Side-chain swaps in a minibinder against an ArsR family regulator

The chemical problem at this site is that greasy and charged side chains share the same helices. A binder has to cover exposed aromatic and aliphatic groups while accommodating the glutamates, aspartates and arginines beside them. The target is a DNA-binding transcriptional regulator of the ArsR family, and the binder is a 64-residue, three-helix miniprotein.

Target sequence: MLTTTFGALADPTRLAIVSRLSRGEATMGELAEPHRITLPAMTKHVGVLVDAGLVTRRKVGRMVVCTIRPEAFSEVEEWLGDLTSYWNSTVDRLEELLRGGGDGHRGQD

Starting binder: MSKEEKLIKFVEYLFRPGVIVPPEEAATFLNGLNVSLEELLEMRKEFNKTAALIREYSRIIRSQ

Co-folded model of the target and the binder:
């Protein structure tokens, strides 16, 4: 669930959609216009967000209105705190390994 | 595979429940994805940026 959430939001377009919807609901057309993408392409992005449980959508007349699902985000913040710590520690160790075996050079520049 | 796809796969690999991945195993995994040191550092920046934005949006959403 939570790694699926990160995958859904690691795309710049989908992250921007969430940013816009965090300020209030929007129609599919309103979401698509600023990104200069086709409505089918926007529908696909929104579909990924809906499948991840982050957004809901409903028909209002001929329009589709998209809304943030706030319950999905309560777990995300806590989970990301834990992940960020583990991520940075792991990447620090990887950088040492990939630079030349991590001999522990004492600031030899 | 795109940089975004590589990042997502690496996140999924690292964050399996009940698993701590040693650096050597993580390096082997990244080699399988053809990730260089330079790409790893880019992935580091992208992860931290994405995570920070998600946390900010989560706070905004929760405050409503």
């Amino acid at each position: 669930m939570l790694t699926t959430t990160f995958g859904a939001l690691a795309d710049p377009t989908r992250l921007a959609i969430v940013s816009r919807l965090s300020r209030g609901e929007a129609t599919m057309g309103e979401l698509a216009e600023p990104h200069r993408i086709t409505l089918p392409a926007m529908t696909k992005h929104v579909g990924v967000l809906v499948d991840a449980g982050l957004v809901t959508r409903r028909k209002v007349g001929r329009m589709v209105v998209c809304t943030i699902r706030p319950e999905a985000f309560s777990e995300v913040e806590e989970w990301l705190g834990d992940l960020t710590s583990y991520w940075n520690s792991t990447v620090d160790r990887l950088e040492e390994l990939l630079r030349g075996g991590g001999d522990g050079h004492r600031g030899q520049d | 595979m795109s940089k975004e796809e590589k990042l997502i796969k690496f996140v999924e690999y690292l964050f399996r429940p009940g698993v701590i991945v040693p650096p050597e195993e993580a390096a082997t995994f990244l080699n399988g994805l053809n990730v260089s040191l330079e790409e790893l550092l880019e992935m580091r920046k992208e992860f931290n940026k994405t995570a920070a934005l998600i946390r900010e949006y989560s706070r905004i959403i929760r405050s409503q």

All structures and binding outcomes here are computational estimates, and none has been measured. Each candidate makes one or two swaps in the binder, starting from the best design so far, and is compared with that design.

1. Here's what A27F/L53A does to the starting binder: it lowers predicted affinity. In helix 2, F27 rests against the target's L94 and L98, where alanine only grazed the surface. In helix 3, A53 still reaches the target's L15. Elsewhere, binder L14 loses its backbone hydrogen bond to the target's Y86. Either swap could be responsible, and neither is kept.

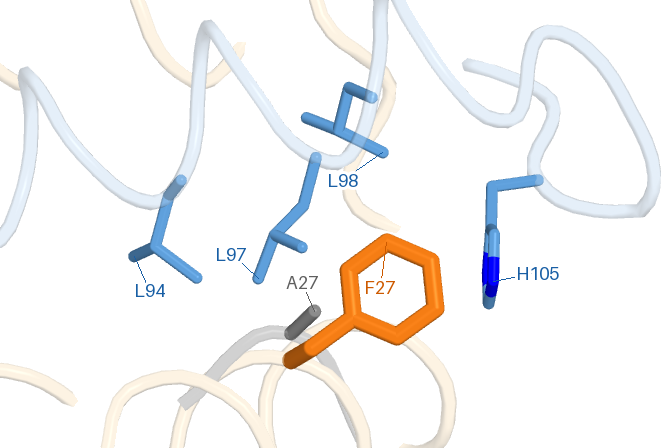
A27F near target L94, L97 and L98, with the old side chain gray, the new one orange and target residues blue. These views use one predicted model apiece and draw its polar contacts as dashes; some don't hold up in repeat predictions, and the text doesn't count them.

2. In complex with the target, the S58G variant is predicted to be about affinity-neutral. Serine in helix 3 lies against the target's F73, while glycine only brushes F73 and E77. Binder N48 loses its hydrogen bond to the target's N88, but L40 and F15 gain contacts, which may compensate. S58 stays.

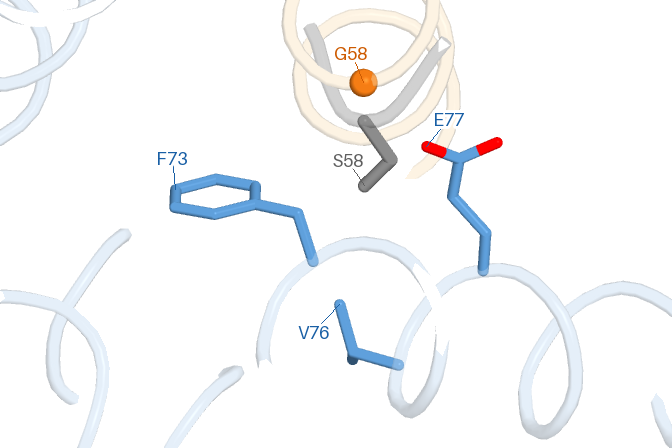
S58G with target F73, V76 and E77.

3. Binding is modelled for S58V/R62E, which hurts it. V58 keeps serine's contact with the target's F73, and E62, near the end of helix 3, hydrogen-bonds to the target's S74, which arginine simply leaned on. Binder Y57 loses touch with the target's V18. The charge reversal or the branched valine could be the cost, and the pair is dropped.

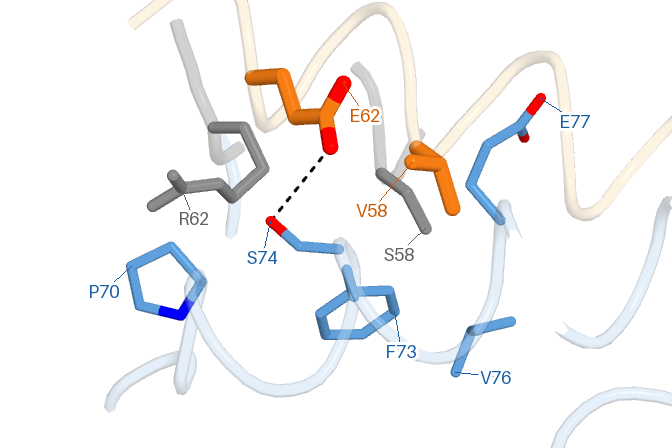
S58V/R62E with target F73, S74 and E77.

4. R59H leaves predicted affinity about where it was. This helix 3 arginine makes only glancing contact with the target's E77, and histidine has no consistent partner. There seems to be little to lose here in this design, and R59 is retained.

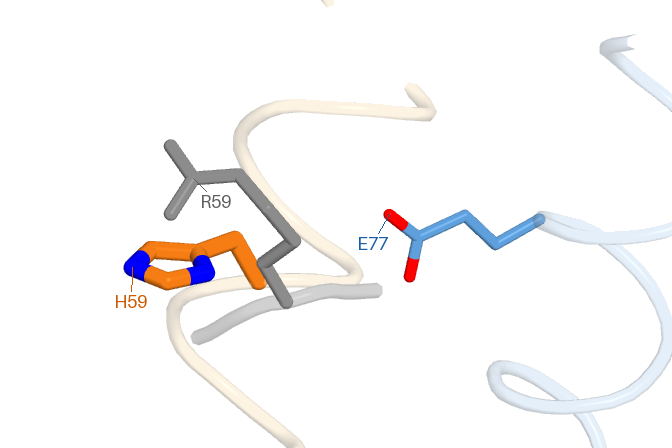
R59H beside target E77.

5. The F15A variant is an affinity-enhancing change in the prediction. At the end of helix 1, phenylalanine touches the target's L83, Y86 and W87, whereas alanine touches only L83. The binder also gives up the L14 backbone hydrogen bond to target Y86 and the R44 salt bridge to target E95, while R55 gains contact with target G81. These mostly lost contacts don't explain the gain, though the ring may have been crowding the site. F15A becomes the best design so far.

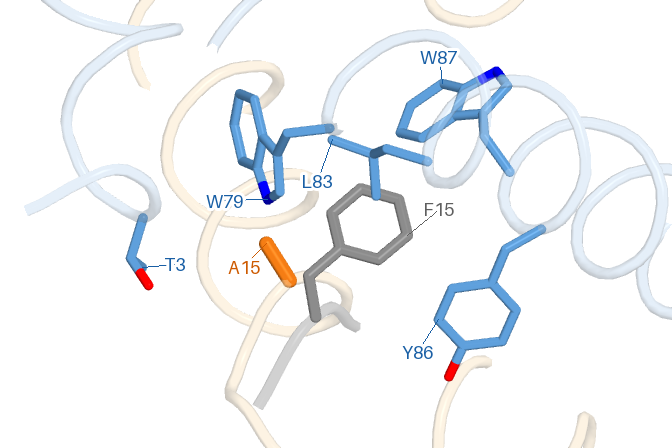
F15A with target L83, Y86 and W87.

6. Modelling P23D shows it neither helping nor hurting binding appreciably. Proline at the start of helix 2 sits against the target's R93, and aspartate keeps that contact while adding a salt bridge. Binder L40 loses target L94 and R44 loses a hydrogen bond to target N88, possibly offsetting the new charge pair. The swap is not adopted here.

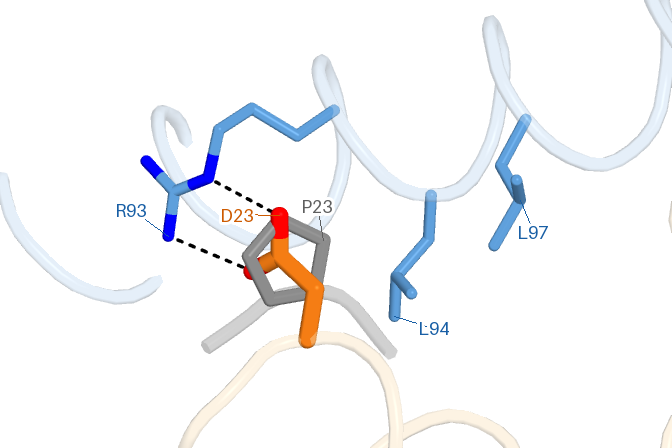
P23D with target R93, L94 and L97.

7. Here's what Y57L does: it raises predicted affinity. Tyrosine in helix 3 contacts the target's L15 and S19, and leucine contacts V18 and S19. Binder I54 also picks up target F6, and R62 picks up target F73. A smaller aliphatic side chain probably lets this helix settle more closely. Y57L joins F15A in the best design so far.

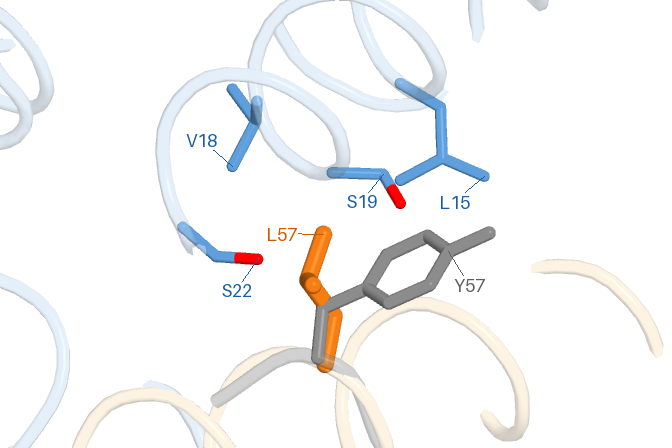
Y57L with target L15, V18, S19 and S22.

8. For the complex, V11I is predicted to be a strongly affinity-reducing change. Both side chains meet the target's F6 and W87 from helix 1, but the neighbors suffer: binder L7, I8 and A15 lose target F6, G7 and L83, respectively. The likely reading is that valine already fills the space and one extra carbon wedges the helix away. V11 stays.

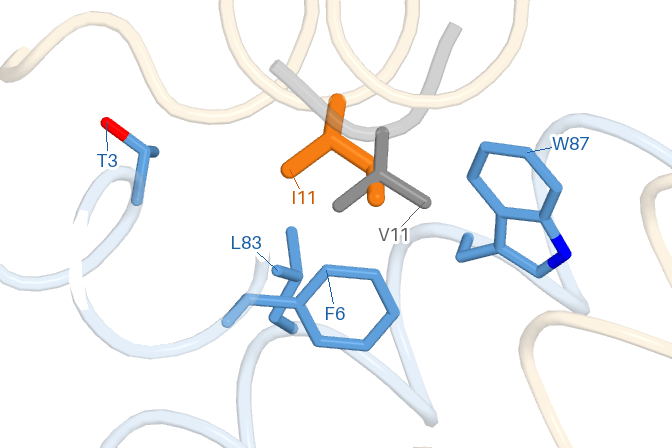
V11I with target F6, L83 and W87.

9. R62E, evaluated alone, hurts predicted binding. In the current design, arginine lies along the target's F73 and S74 and forms a salt bridge with its E77. Glutamate keeps S74 but puts a negative charge near E77, and binder R55 loses its own salt bridge to that residue. Repulsion is a plausible cause, and R62E may have contributed to candidate 3's decline too. Arginine is kept.

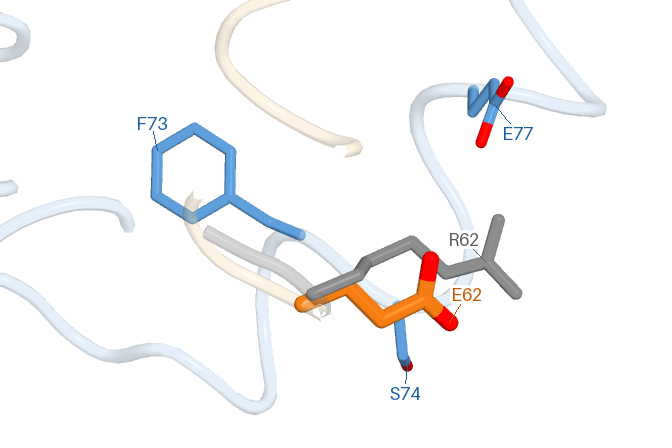
R62E with target F73, S74 and E77.

10. With F10Y/I20V, predicted affinity falls sharply. Y10 in helix 1 contacts the target's W87 as phenylalanine did, and loop position 20 only skims target Y86 with either side chain. Binder A15 loses target L83. The added hydroxyl may be awkward in greasy surroundings, or the shorter valine may support the loop less well, but the pair doesn't separate these possibilities. Both are discarded.

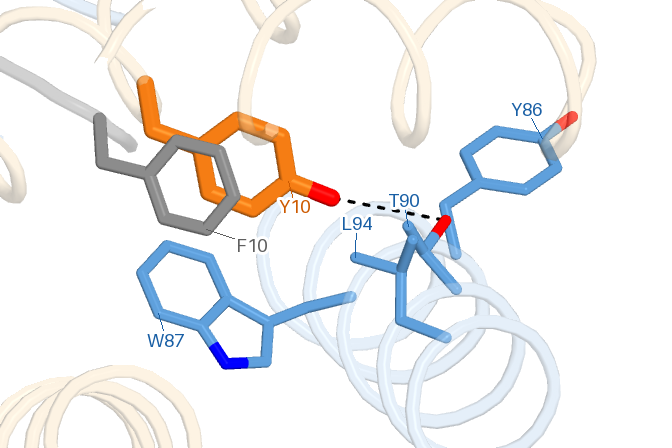
F10Y with target Y86, W87, T90 and L94.

11. The P23D/L53K variant is predicted to enhance affinity. D23 again forms a salt bridge with the target's R93. K53 keeps leucine's contact with target L15, presumably through its hydrocarbon stem, and binder L41 regains target E95. P23D alone was neutral before Y57L was present, and L53K has no separate test, so the credit belongs to the pair. Both enter the best design so far.

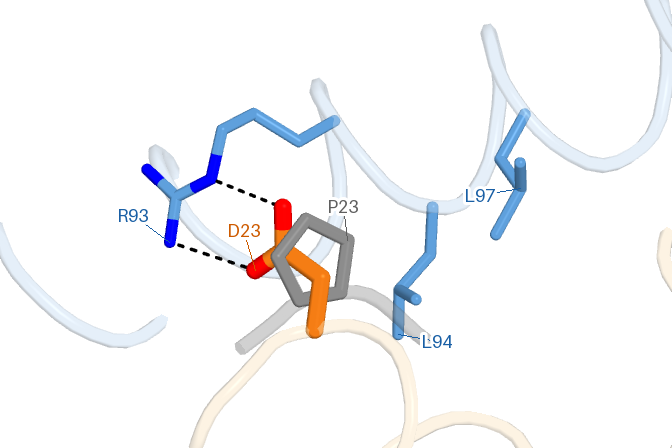
P23D with target R93, L94 and L97.

12. Binding is computed for I61H, which hurts it badly. Isoleucine near the end of helix 3 nestles among the target's S22, I68, P70 and F73, and histidine retains only P70. Further up the helix, binder R55 loses target L80 and G81. A flat, polar ring appears to be a poor substitute for a branched hydrocarbon in this largely nonpolar pocket. I61 stays.

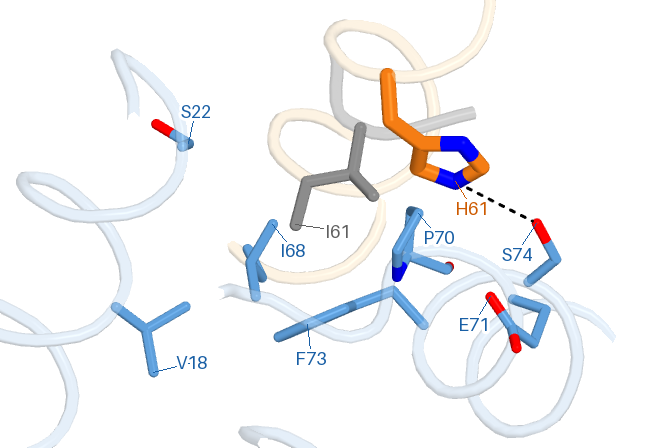
I61H with target S22, I68, P70 and F73.

13. Here's what P17R does: it lowers expected affinity. Proline, in the loop after helix 1, hardly reaches the target's T3, and arginine finds no lasting partner. Binder V11 and L14 both lose target W87, while L14 and A15 make new contacts, including L83 and W79 on the target. Proline may matter by shaping the loop and positioning the helix, and it is retained.

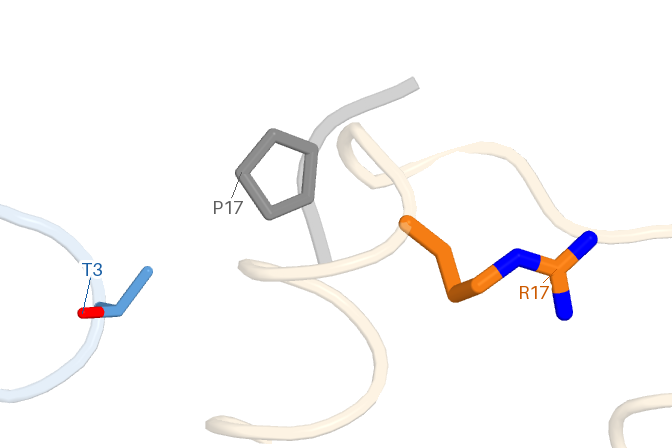
P17R near target T3.

14. The E39V variant is affinity-neutral, or nearly so, in the model. Neither side chain at this helix 3 position engages the target consistently, and the other contacts hold. Removing a charge away from the interface apparently matters little, so E39 stays.

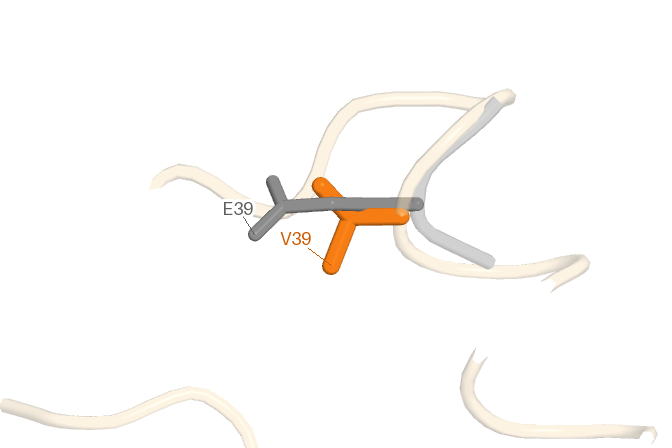
E39V, with no target residue close enough to be drawn.

15. Evaluating L14I shows it hurting predicted binding. Leucine in helix 1 spans the target's Y86, W87 and T90, while isoleucine misses T90. The two are the same size, so the cost probably comes from moving the branch closer to the backbone, which changes the side chain's reach. L14 is kept.

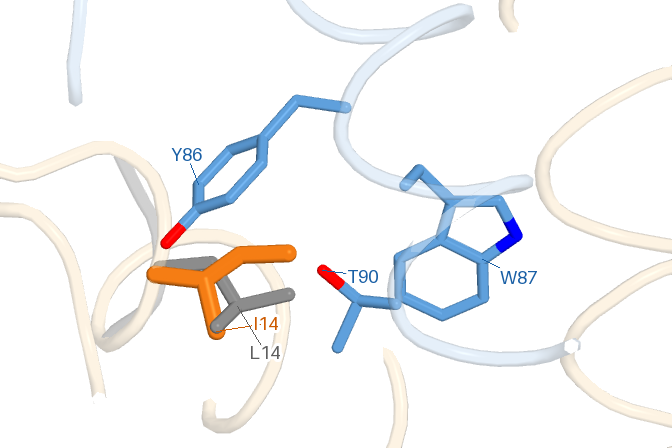
L14I with target Y86, W87 and T90.

16. F10M/A15V brings a large drop in predicted affinity. M10 still touches the target's W87 and V15 still touches its L83, but binder L14, between them in helix 1, loses target Y86. Losing the aromatic ring at 10 could be costly, as could adding bulk at 15, where alanine also beat phenylalanine. Neither is isolated, and neither is carried forward.

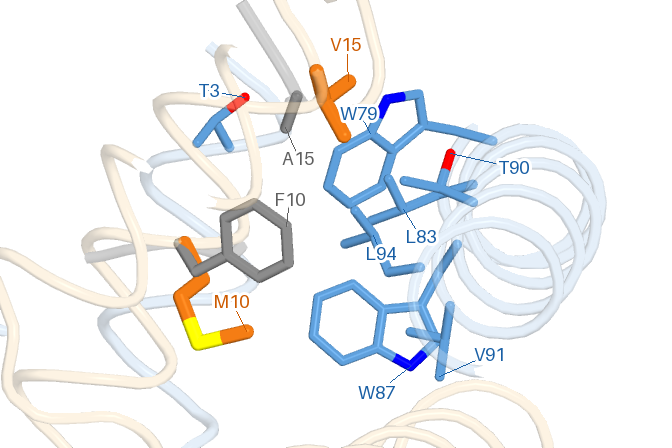
F10M/A15V with target W79, L83, W87 and T90.

17. In the modelled complex, D23F is a strongly affinity-reducing change. Phenylalanine spreads over the target's T90, R93, L94 and L97 but gives up the salt bridge to R93, and binder L14 loses target T90. Since uncharged proline did about as well as aspartate earlier, the missing charge is unlikely to be the whole story, and the ring may be too bulky. D23 stays.

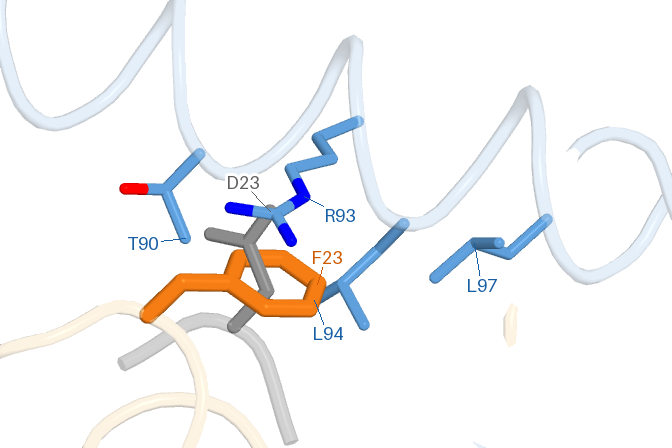
D23F with target T90, R93, L94 and L97.

18. Binding is estimated for E38D, which neither helps nor hurts to any clear degree. The swap shortens a helix 3 side chain and preserves its charge, and neither version holds a contact with the target. E38 remains.

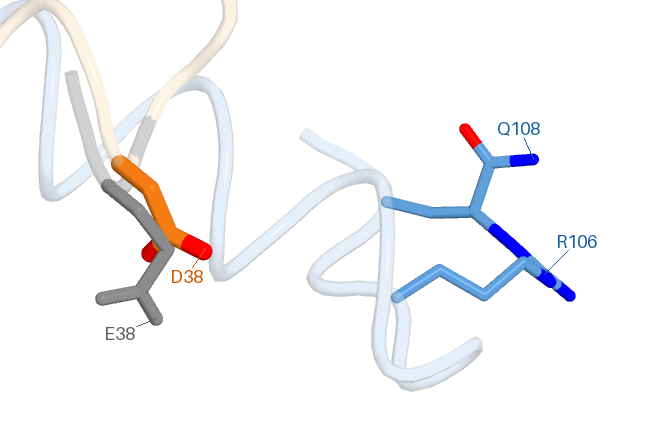
E38D with target R106 and Q108.

19. Here's what A26G does: it lowers predicted affinity steeply. Alanine's methyl group in helix 2 sits against the target's L94, whereas glycine loses it and only grazes L98. In helix 1, binder L7 and V11 lose target W87, and A15 loses target L83. Glycine may both leave a gap and loosen the helix, disturbing the wider interface. A26 is kept.

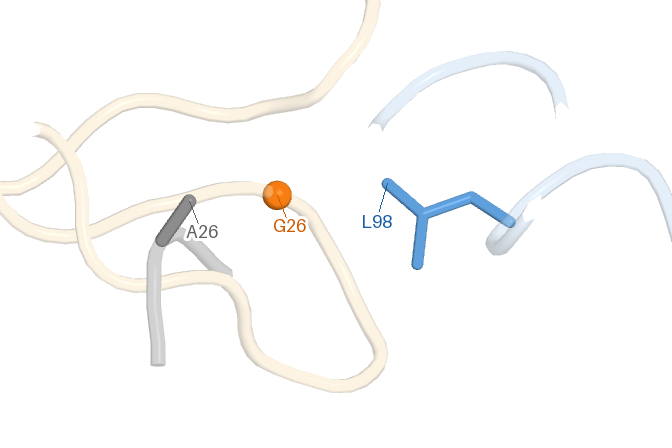
A26G near target L98, with the old binder laid onto the new pose.

The best design overall is candidate 11, which carries F15A/P23D/L53K/Y57L. It is predicted to bind far better than the starting design, and its interface is modelled with confidence.

Final binder: MSKEEKLIKFVEYLARPGVIVPDEEAATFLNGLNVSLEELLEMRKEFNKTAAKIRELSRIIRSQ

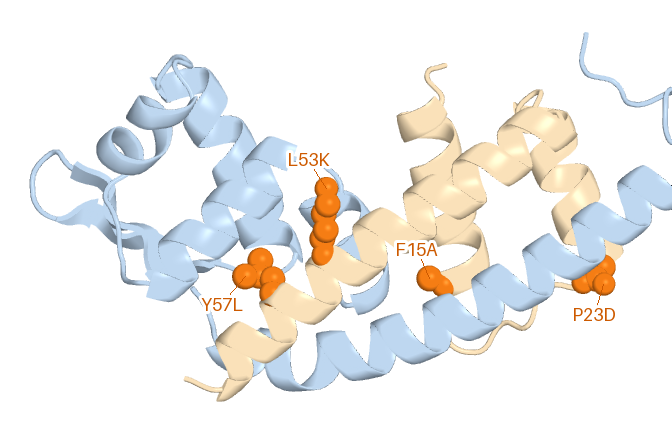
The whole final complex, with the target pale blue, the binder pale orange and the side chains that differ from the start as orange spheres.

For this target, the predictions favor closely fitted nonpolar side chains around its F6 and W87. Binder L7, F10, V11, L14 and F47 cover that region, although L7 and F47 were never varied. Valine is preferred to isoleucine at 11, leucine to isoleucine at 14, and alanine to phenylalanine at 15. Both pairs that replace F10 fare badly, so it is the cautious choice. Proline at 17 and alanine at 26 are also worth keeping.

Toward the end of helix 3, the predictions favor aliphatic residues: leucine at 57 against the target's L15, V18 and S19, and isoleucine at 61 beside its I68, P70 and F73. Charges should complement their surroundings, with arginine at 62 near the target's E77, which binder R55 and R59 pair with in the final model. Aspartate at 23, facing the target's R93, is favored together with lysine at 53. Positions 38 and 39 tolerate the swaps tried.

The things to avoid, by these predictions, are extra bulk at 11 and 15, large rings at 23 and 57, histidine at 61, an acid at 62 and glycine at 26. A side chain that touches more of the target can still make a worse modelled binder, so check what each swap does to its neighbors' contacts as well as its own.